# Editing a minibinder against the repressor NicR

The target was the HTH-type transcriptional repressor NicR from Antarctobacter heliothermus.

Target sequence: MAAGKNAADSLDAMTLPGLKEVRQSPGYLIRRAHQQATAAYVAELGSGQITGVQFVALVAVAEEGGLSGTVVADRIGYDKMTTSHVLRRLERKALIERRTSLTDRRETLIFATPAGREIVAEVNERLGAVSEKLFRGLDPVEATTLLTILSKMETLARRG

Starting binder: MSGYWSKEDLIKIIEQLIKNAEKFAKLAEEAAKKGDSKKAKDYSELAEVQIYFIAFFIKLLLKR

The predicted pose of the binder on its target:
């Protein structure tokens, strides 16, 4: 009868988290909420439409034309490489166009096309339905509380 | 189908957002009086966010 084997089994069980415990962690729950938001977006807008990151970038250039890629990256909060990929995909879809800067020929300036502006309006019209899918099962108090908390977290992250 | 908000639900959401905007505007004013400009700015931005949400949900209500 090996007492050490029984003690070692108990200690192993006590020192390792179970999957149920990990799936209840704030980081896991936030990641799952993000996945659910992506699924709601795709359900409303289709998998062949622009992604959420592409939408944010497109909104930025539609709001103000003539931005450089660097300025777009700063405004949407992504690194230059990610932003470059996003802008290239939008250009391939003819949703933006690039023009060479008159003052610096190495710099390109970015403009939304009429098709790009239409996509912004179309996605914007569907965001209500996306939100309803995302918050399915929440009552009005829960929904407004969650929106306020998320906005506060975003505001604090920017002040960091 | 379940989980979609009725017109009544949307009105309740808008009403709560108005209360939130008033609360944050008051907090911003109080922080400004204490000379805490960082908190005053943070609360002012939160109030503005509520106003954006109000406009968003009003558009959704009008479609309902």
């Amino acid at each position: 009868m090996a007492a050490g084997k029984n003690a070692a089994d108990s200690l192993d069980a006590m020192t390792l988290p179970g999957l149920k415990e990990v799936r209840q962690s704030p980081g896991y729950l936030i990641r799952r909420a993000h996945q659910q938001a992506t699924a709601a977006y795709v359900a409303e807008l289709g998998s062949g439409q622009i992604t959420g990151v592409q939408f944010v970038a497109l909104v930025a250039v539609a709001e103000e034309g003539g931005l450089s890629g660097t300025v777009v990256a700063d405004r949407i909060g992504y690194d230059k490489m990610t932003t470059s990929h996003v802008l290239r995909r939008l250009e391939r879809k003819a949703l933006i166009e690039r023009r060479t800067s008159l003052t610096d020929r190495r710099e390109t300036l970015i403009f939304a096309t009429p098709a790009g502006r239409e996509i912004v309006a179309e996605v914007n019209e569907r965001l209500g339905a996306v939100s309803e899918k995302l918050f399915r099962g929440l009552d009005p108090v829960e929904a407004t509380t969650l929106l306020t908390i998320l906005s506060k977290m975003e505001t604090l992250a920017r002040r960091g | 189908m379940s989980g979609y908000w009725s017109k009544e639900d949307l009105i309740k959401i808008i009403e709560q957002l108005i209360k939130n905007a008033e609360k944050f505007a008051k907090l911003a004013e109080e922080a400004a009086k204490k000379g805490d400009s960082k908190k005053a700015k943070d609360y002012s931005e939160l109030a503005e966010v509520q106003i954006y949400f109000i406009a968003f949900f009003i558009k959704l209500l009008l479609k309902r």

All structures and binding effects here were predicted by a model, and experiments might show something different.

## 1. Y4W+I13H+K63R

In the binder's opening loop, Y4 lay against target E132 and hydrogen-bonded to K133. On helix 1, I13 touched target P140 and T144, and on helix 2, K63 paired with target E125. With these edits, binding was predicted to be poorer, so the starting design remained the reference. The variant could not be placed reliably, but a polar histidine may have suited the proline surface less well than isoleucine.

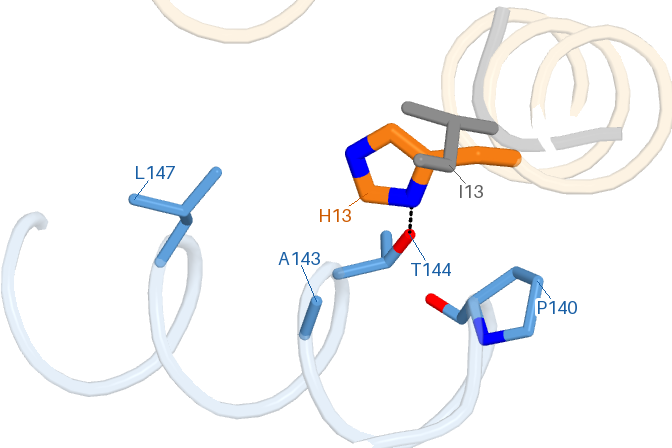
I13H near target P140, A143, T144 and L147, with the old side chain gray, the new one orange and target residues blue. Only one of the repeated predictions is pictured each time, with dashes for its possible hydrogen bonds; the text goes by what most predictions agree on, which may be fewer bonds.

## 2. K38I+K41Y+F53L

Along binder helix 2, K38 touched target R159, K41 had no steady partner, and F53 rested on target L147. Our model estimated that the edits left binding about the same, and they were not kept. The pose was uncertain, leaving no contacts to explain this tolerance.

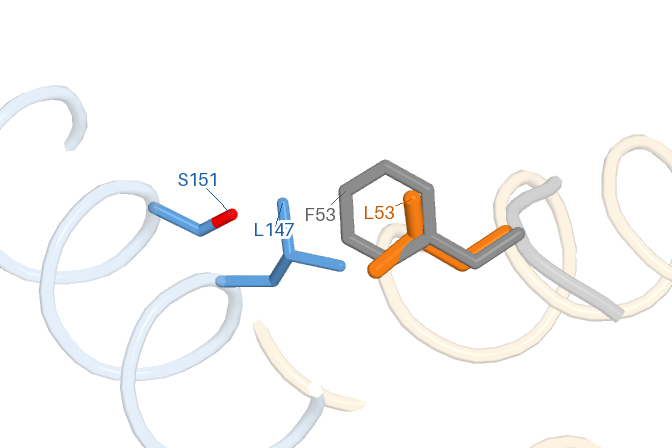
F53L beside target L147 and S151.

## 3. K41E+D42V+L60E

Binder K41 was free, D42 formed a salt bridge with target R159, and L60 covered target G128 and E132. With these edits installed, the design was expected to be an equivalent binder, and the reference stood.

E41 took over the bridge to R159, while V42 met target T155 and L156. E60, however, put a negative charge near target E132. A gain at one end of the helix may have cancelled a loss at the other.

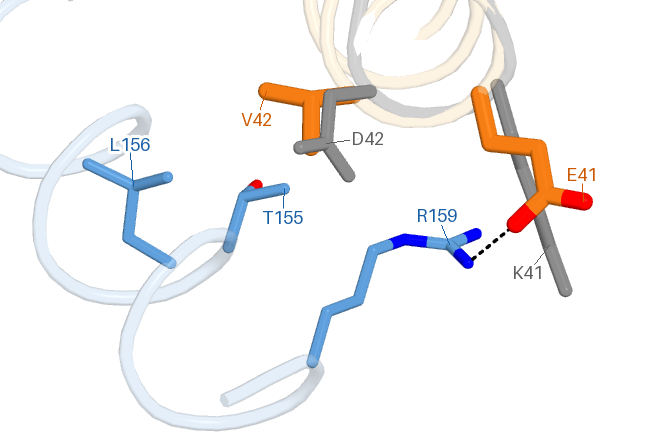
D42V+K41E with target T155, L156 and R159.

## 4. I13M+L17F+F57W

On binder helix 1, I13 touched target P140 and T144, and L17 touched T144. On helix 2, F57 met target L147. Once these edits were made, predicted binding was better, and the variant became the reference.

M13 stayed on P140 and F17 on T144, while W57 reached target S131 as well as L147. Larger nonpolar side chains probably filled the space against the target helices more fully, though no single edit could be credited.

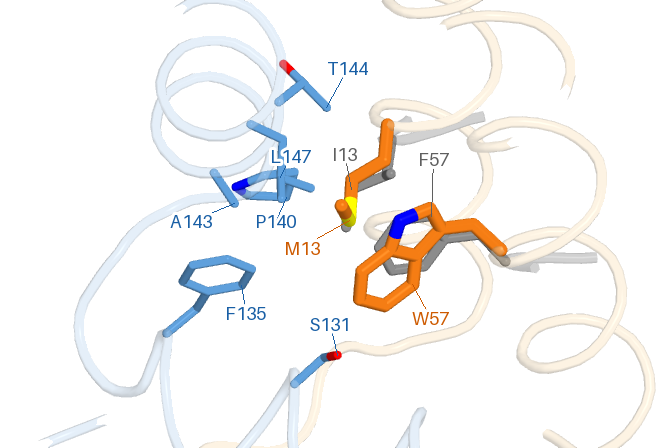
I13M+F57W among target S131, F135, P140, T144 and L147.

## 5. W5F+F17Y+L60T

Binder W5 nestled against target E132, F135, P140 and A143 and hydrogen-bonded to the backbone of L138. F17 lay on target T144, and L60 on G128 and E132. The model estimated that the edits diminished binding, and they were dropped. No dependable pose emerged. Phenylalanine's ring cannot donate the hydrogen bond that an indole can, which was one possible cost, as was the added polarity at 17 and 60.

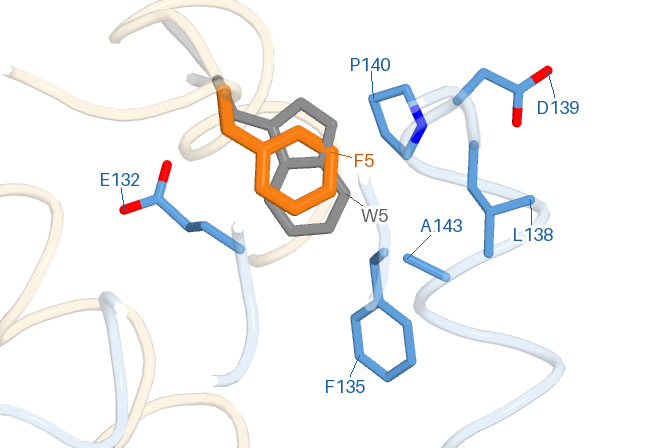
W5F near target E132, F135, L138 and P140.

## 6. D42F+E45Y+R64N

All three binder residues made salt bridges with the target: D42 with R159, E45 with R158, and the terminal R64 with E132. E45 also touched target T155. Carrying these edits, the design was predicted to be an inferior binder and was set aside. Its placement was unresolved, but giving up three charge pairs together was a plausible cause.

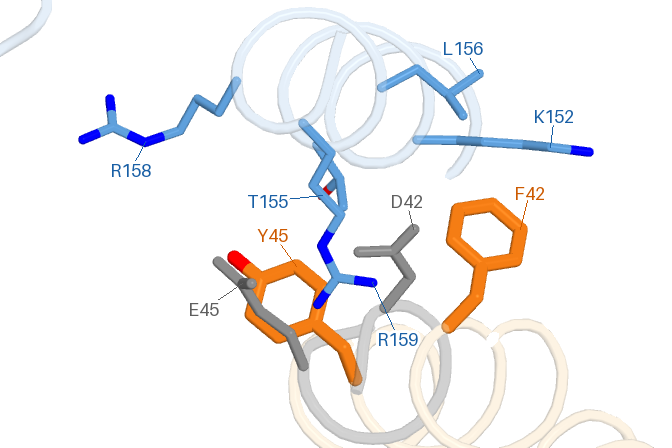
D42F+E45Y facing target T155, L156, R158 and R159.

## 7. M1S+N20H+K41E

Binder N20, on helix 1, hydrogen-bonded to target T148, whereas M1 and K41 had no lasting contacts. With these edits made, binding was expected to be better, and all three entered the reference.

H20 kept the hydrogen bond and laid its ring against target T144 and T148. Nearby, binder Q16 gained target V141, and F17 gained L147. Since S1 and E41 found no steady partners, histidine offered the most visible explanation, although the charge reversal at 41 could have helped from a distance.

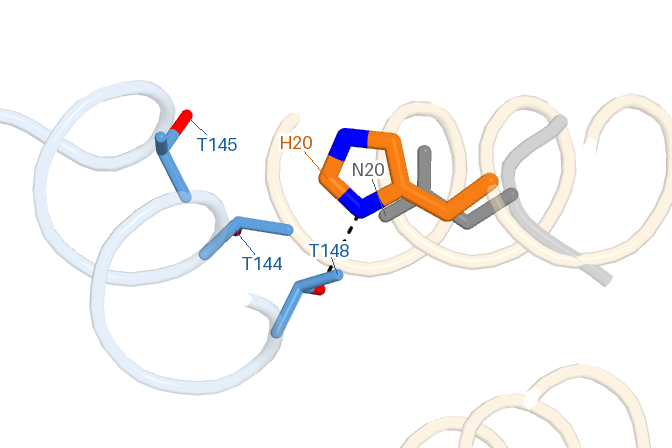
N20H beside target T144, T145 and T148.

## 8. W5Q+M13F+Q16W

Binder W5 occupied the site around target F135 and L138, M13 touched target P140, and Q16 lay across V141 and T144. Our model estimated that the edits sharply diminished binding, so the reference was retained. It gave no trustworthy pose. Losing the aromatic ring at 5 may have emptied that site, and two bulkier residues may have crowded helix 1 against the target.

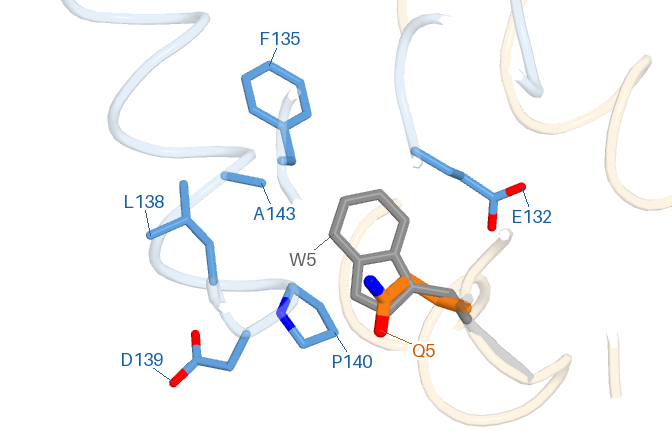
W5Q, with the variant overlaid on the earlier design's pose, near target E132, F135, L138 and P140.

## 9. W5Y+E22K+L46I

Binder W5 supplied the hydrogen bond to the target's L138 backbone, E22 on helix 1 had no steady contact, and L46 on helix 2 touched target K152 and T155. With these edits installed, the design was predicted to be a superior binder and became the reference.

Y5 preserved the bond to L138 and the contacts with target E132 and F135, while giving up P140 and A143. I46 kept the same partners, and K22 stayed free. Helix 2 also gained contacts, with D42, V49 and F56 meeting target L156, S151 and S131 respectively. A smaller ring that still donated a hydrogen bond may have let the binder settle closer, but the edits were not tested separately.

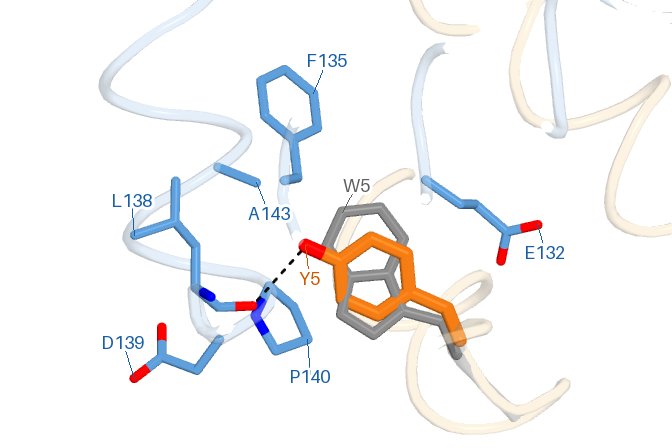
W5Y among target E132, F135, L138, P140 and A143.

## 10. E45Y+W57F+R64H

Binder E45 paired with target R158, and R64 with target E132, while W57 spanned target S131, F135 and L147. After these edits, predicted binding was far poorer, and none was kept.

Y45 lay against target E154, T155 and R158 but could not form the salt bridge. H64 had no stable partner, and F57 only grazed L147. The tyrosine's packing apparently could not repay the loss of two charge pairs and the broad indole surface.

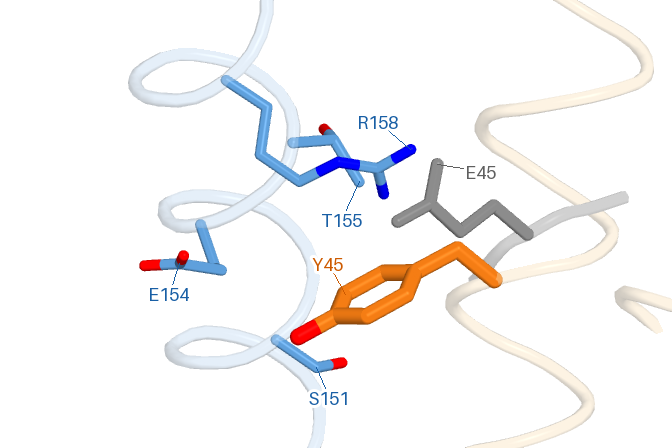
E45Y beside target S151, E154, T155 and R158.

## 11. Y4N+H20Y+Q50N

Binder Y4 rested on target E132, while H20 and Q50, one from each helix, both touched and hydrogen-bonded to target T148. The model estimated a large drop in binding, and the reference stayed.

N4 scarcely reached E132. Y20 moved its hydrogen bond to target T145, and the shorter N50 kept its bond to T148 but lost the packing. Binder W57 also left target L147. This suggested that hydrogen bonds were not enough without a close fit around them.

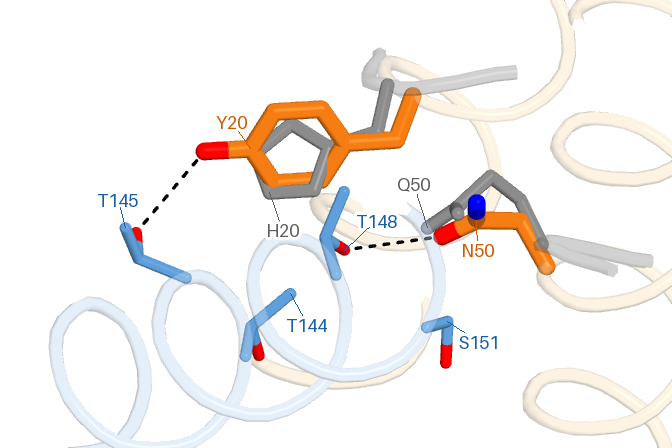
H20Y+Q50N with target T144, T145, T148 and S151.

## 12. Y5W+V49T+L60Q

Binder Y5 engaged target E132, F135 and L138, V49 touched target S151, and L60 covered G128 and E132. With these edits in place, the design was expected to be an inferior binder and was not adopted.

W5 kept the bond to L138, and T49 still met S151, but Q60 retained only G128. Binder Y4, F56 and W57 lost target E132, S131 and F135 respectively, though W57 picked up E132. Either the larger ring or the more polar helix face could have disturbed the seating.

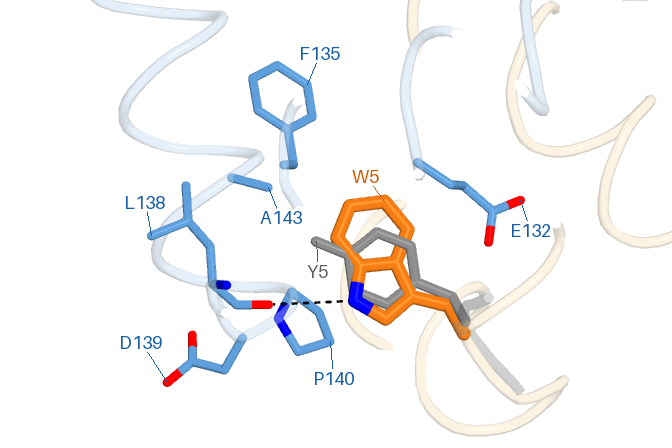
Y5W near target E132, F135, L138 and A143.

## 13. Y5L+D9F+F56M

Binder Y5 bonded to the target's L138 backbone, D9 on helix 1 touched target P140, and F56 lay over L127, G128 and S131. When these edits were made, computed binding was far poorer, and they were discarded.

L5 lost both F135 and the bond to L138, and M56 made no steady contact. F9 met target D139 and P140, but this seemingly did little to offset removing two well-seated aromatic rings.

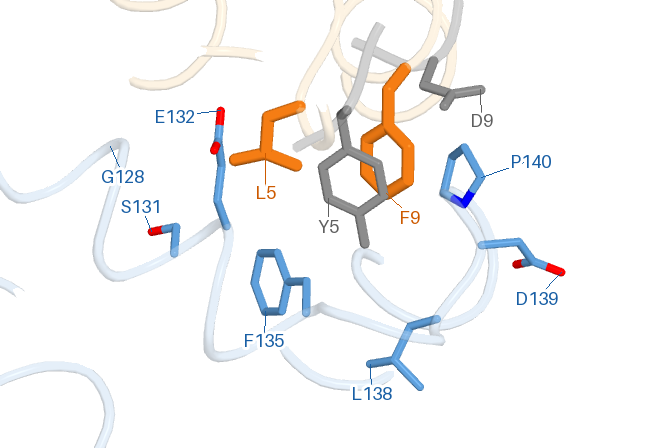
Y5L+D9F among target S131, E132, F135, L138, D139 and P140.

## 14. Q16Y+F53Y+F56M

Binder Q16 touched target V141 and T144, F53 touched L147 and S151, and F56 covered the patch around G128. Our model estimated that the edits greatly diminished binding, leaving the reference unchanged.

Y16 kept its partners, but Y53 lost target S151 and M56 lost S131. A new salt bridge from binder K59 to target E125 did not rescue the variant. Glycine leaves a flat spot on a helix, which a phenyl ring probably covered better than flexible methionine, and the hydroxyl at 53 may have added to the cost.

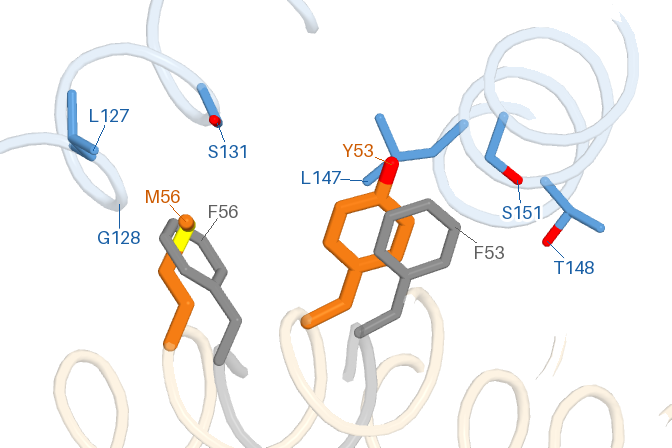
F56M+F53Y against target L127, G128, S131, L147 and S151.

## 15. Y4W+L60A

Binder Y4 and L60 both leaned on target E132, with L60 also reaching G128. So edited, the design was predicted to be an inferior binder and was passed over.

W4 spread onto target R136 and G137 and hydrogen-bonded to the L138 backbone. However, A60 fell short of the target, and binder W57 exchanged target L147 for E132. Losing the leucine may have outweighed the new loop contacts, or the tryptophan itself may have shifted the binder unfavorably.

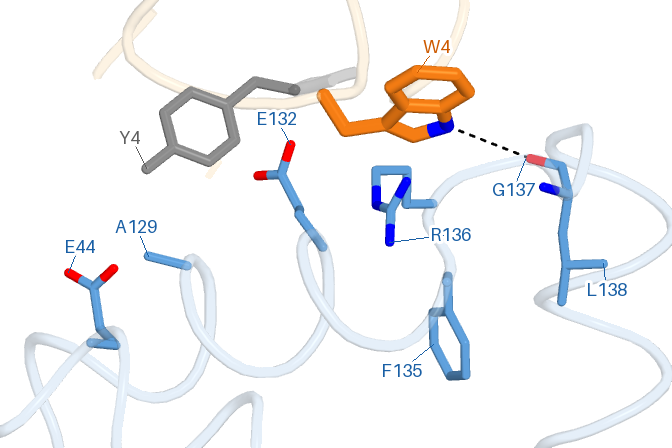
Y4W beside target E132, F135, R136, G137 and L138.

## 16. F17W+I46M+F56M

Binder F17 sat on target T144 and L147, I46 on K152 and T155, and F56 on L127, G128 and S131. With these edits made, binding was expected to be far poorer, and the reference held. The modelled complex was too uncertain to read. Every variant carrying F56M had fared very poorly, which cast suspicion on that edit without isolating it.

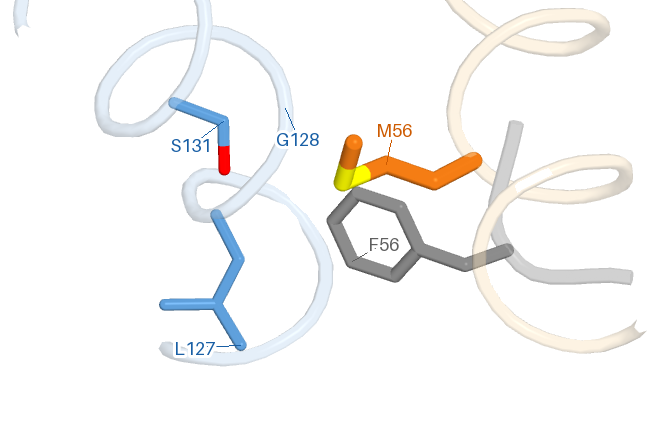
F56M over target L127, G128 and S131.

## 17. D9I+M13N+K38E

Binder D9 and M13 both touched target P140, M13 also met T144, and K38 lay against target R159. The model estimated that the edits severely weakened binding, and they were rejected. Without a reliable pose the cause stayed open, though a short, polar asparagine seemed a poor replacement for methionine against proline.

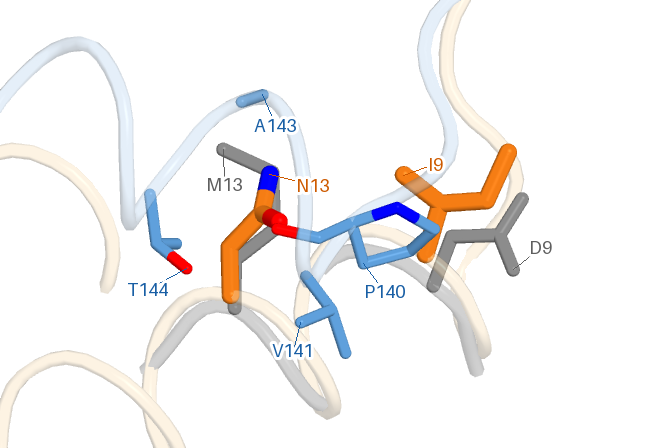
M13N+D9I, with the variant overlaid on the earlier design's pose, near target P140, V141, A143 and T144.

## 18. F24Y+D42I

On binder helix 1, F24 touched target T148. On helix 2, D42 contacted target L156 and formed a salt bridge with R159. With both edits installed, the design was predicted to be a superior binder and became the reference.

Y24 shifted onto target K152, and I42 lay against L156 and R159 without the bridge. Binder Y4 gained target K133, while V49 lost S151. Isoleucine probably suited the leucine and the arginine's aliphatic stem, with binder E41 and E45 close enough to satisfy the charge. Its share could not be separated from the tyrosine's.

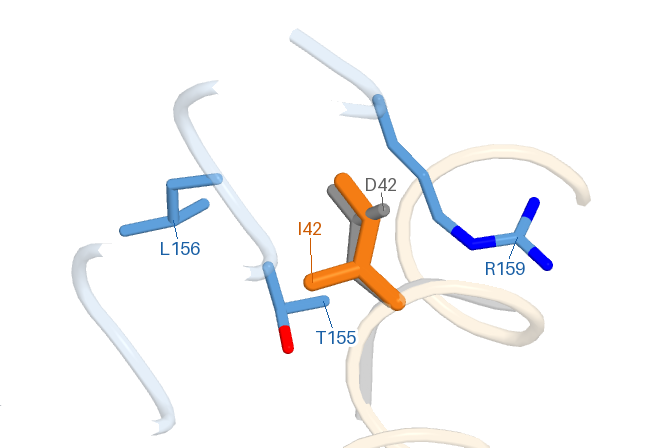
D42I against target T155, L156 and R159.

## The final design and what NicR wants from a binder

The design from step 18 was the best overall, with a confidently modelled interface and far better predicted binding than the start. It carried M1S+W5Y+I13M+L17F+N20H+E22K+F24Y+K41E+D42I+L46I+F57W.

Final binder: SSGYYSKEDLIKMIEQFIKHAKKYAKLAEEAAKKGDSKKAEIYSEIAEVQIYFIAFWIKLLLKR

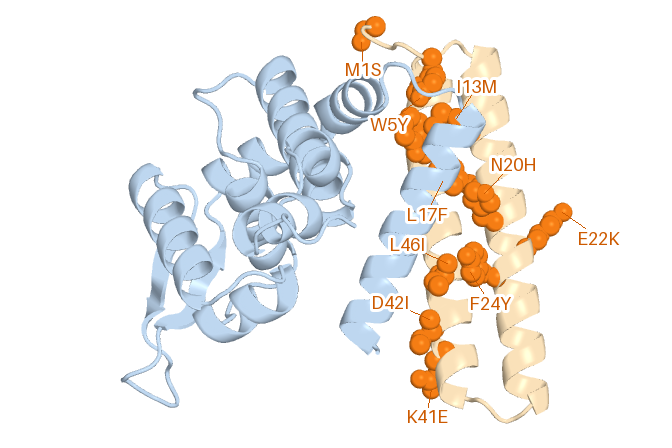
The final complex, with the target pale blue, the binder pale orange and side chains that differ from the start as orange spheres.

Because edits always came in groups, the preferences at single positions remained inferences. In the binder's loop, the predictions favored tyrosine at 4 and, at 5, an aromatic ring able to hydrogen-bond to the target's L138 backbone. On helix 1, they favored nonpolar M13 and F17 over target P140, T144 and L147, and Y24 against target K152. Binder H20 and Q50 combined packing with hydrogen bonds to target T148.

On helix 2, the favored face was large and hydrophobic, with F53, F56, W57 and L60 covering the target around G128, S131, F135 and L147, and I42 and I46 meeting it from K152 to R159. Complementary charges lay at both ends: binder E41 and E45 faced target R158 and R159, while binder K63 and R64 faced target E125 and E132.

The predictions went against combinations that removed the ring at 5 or 56, shrank W57, put a polar residue at 13 or gave up several salt bridges at once. No variant that made position 60 smaller or more polar improved predicted binding.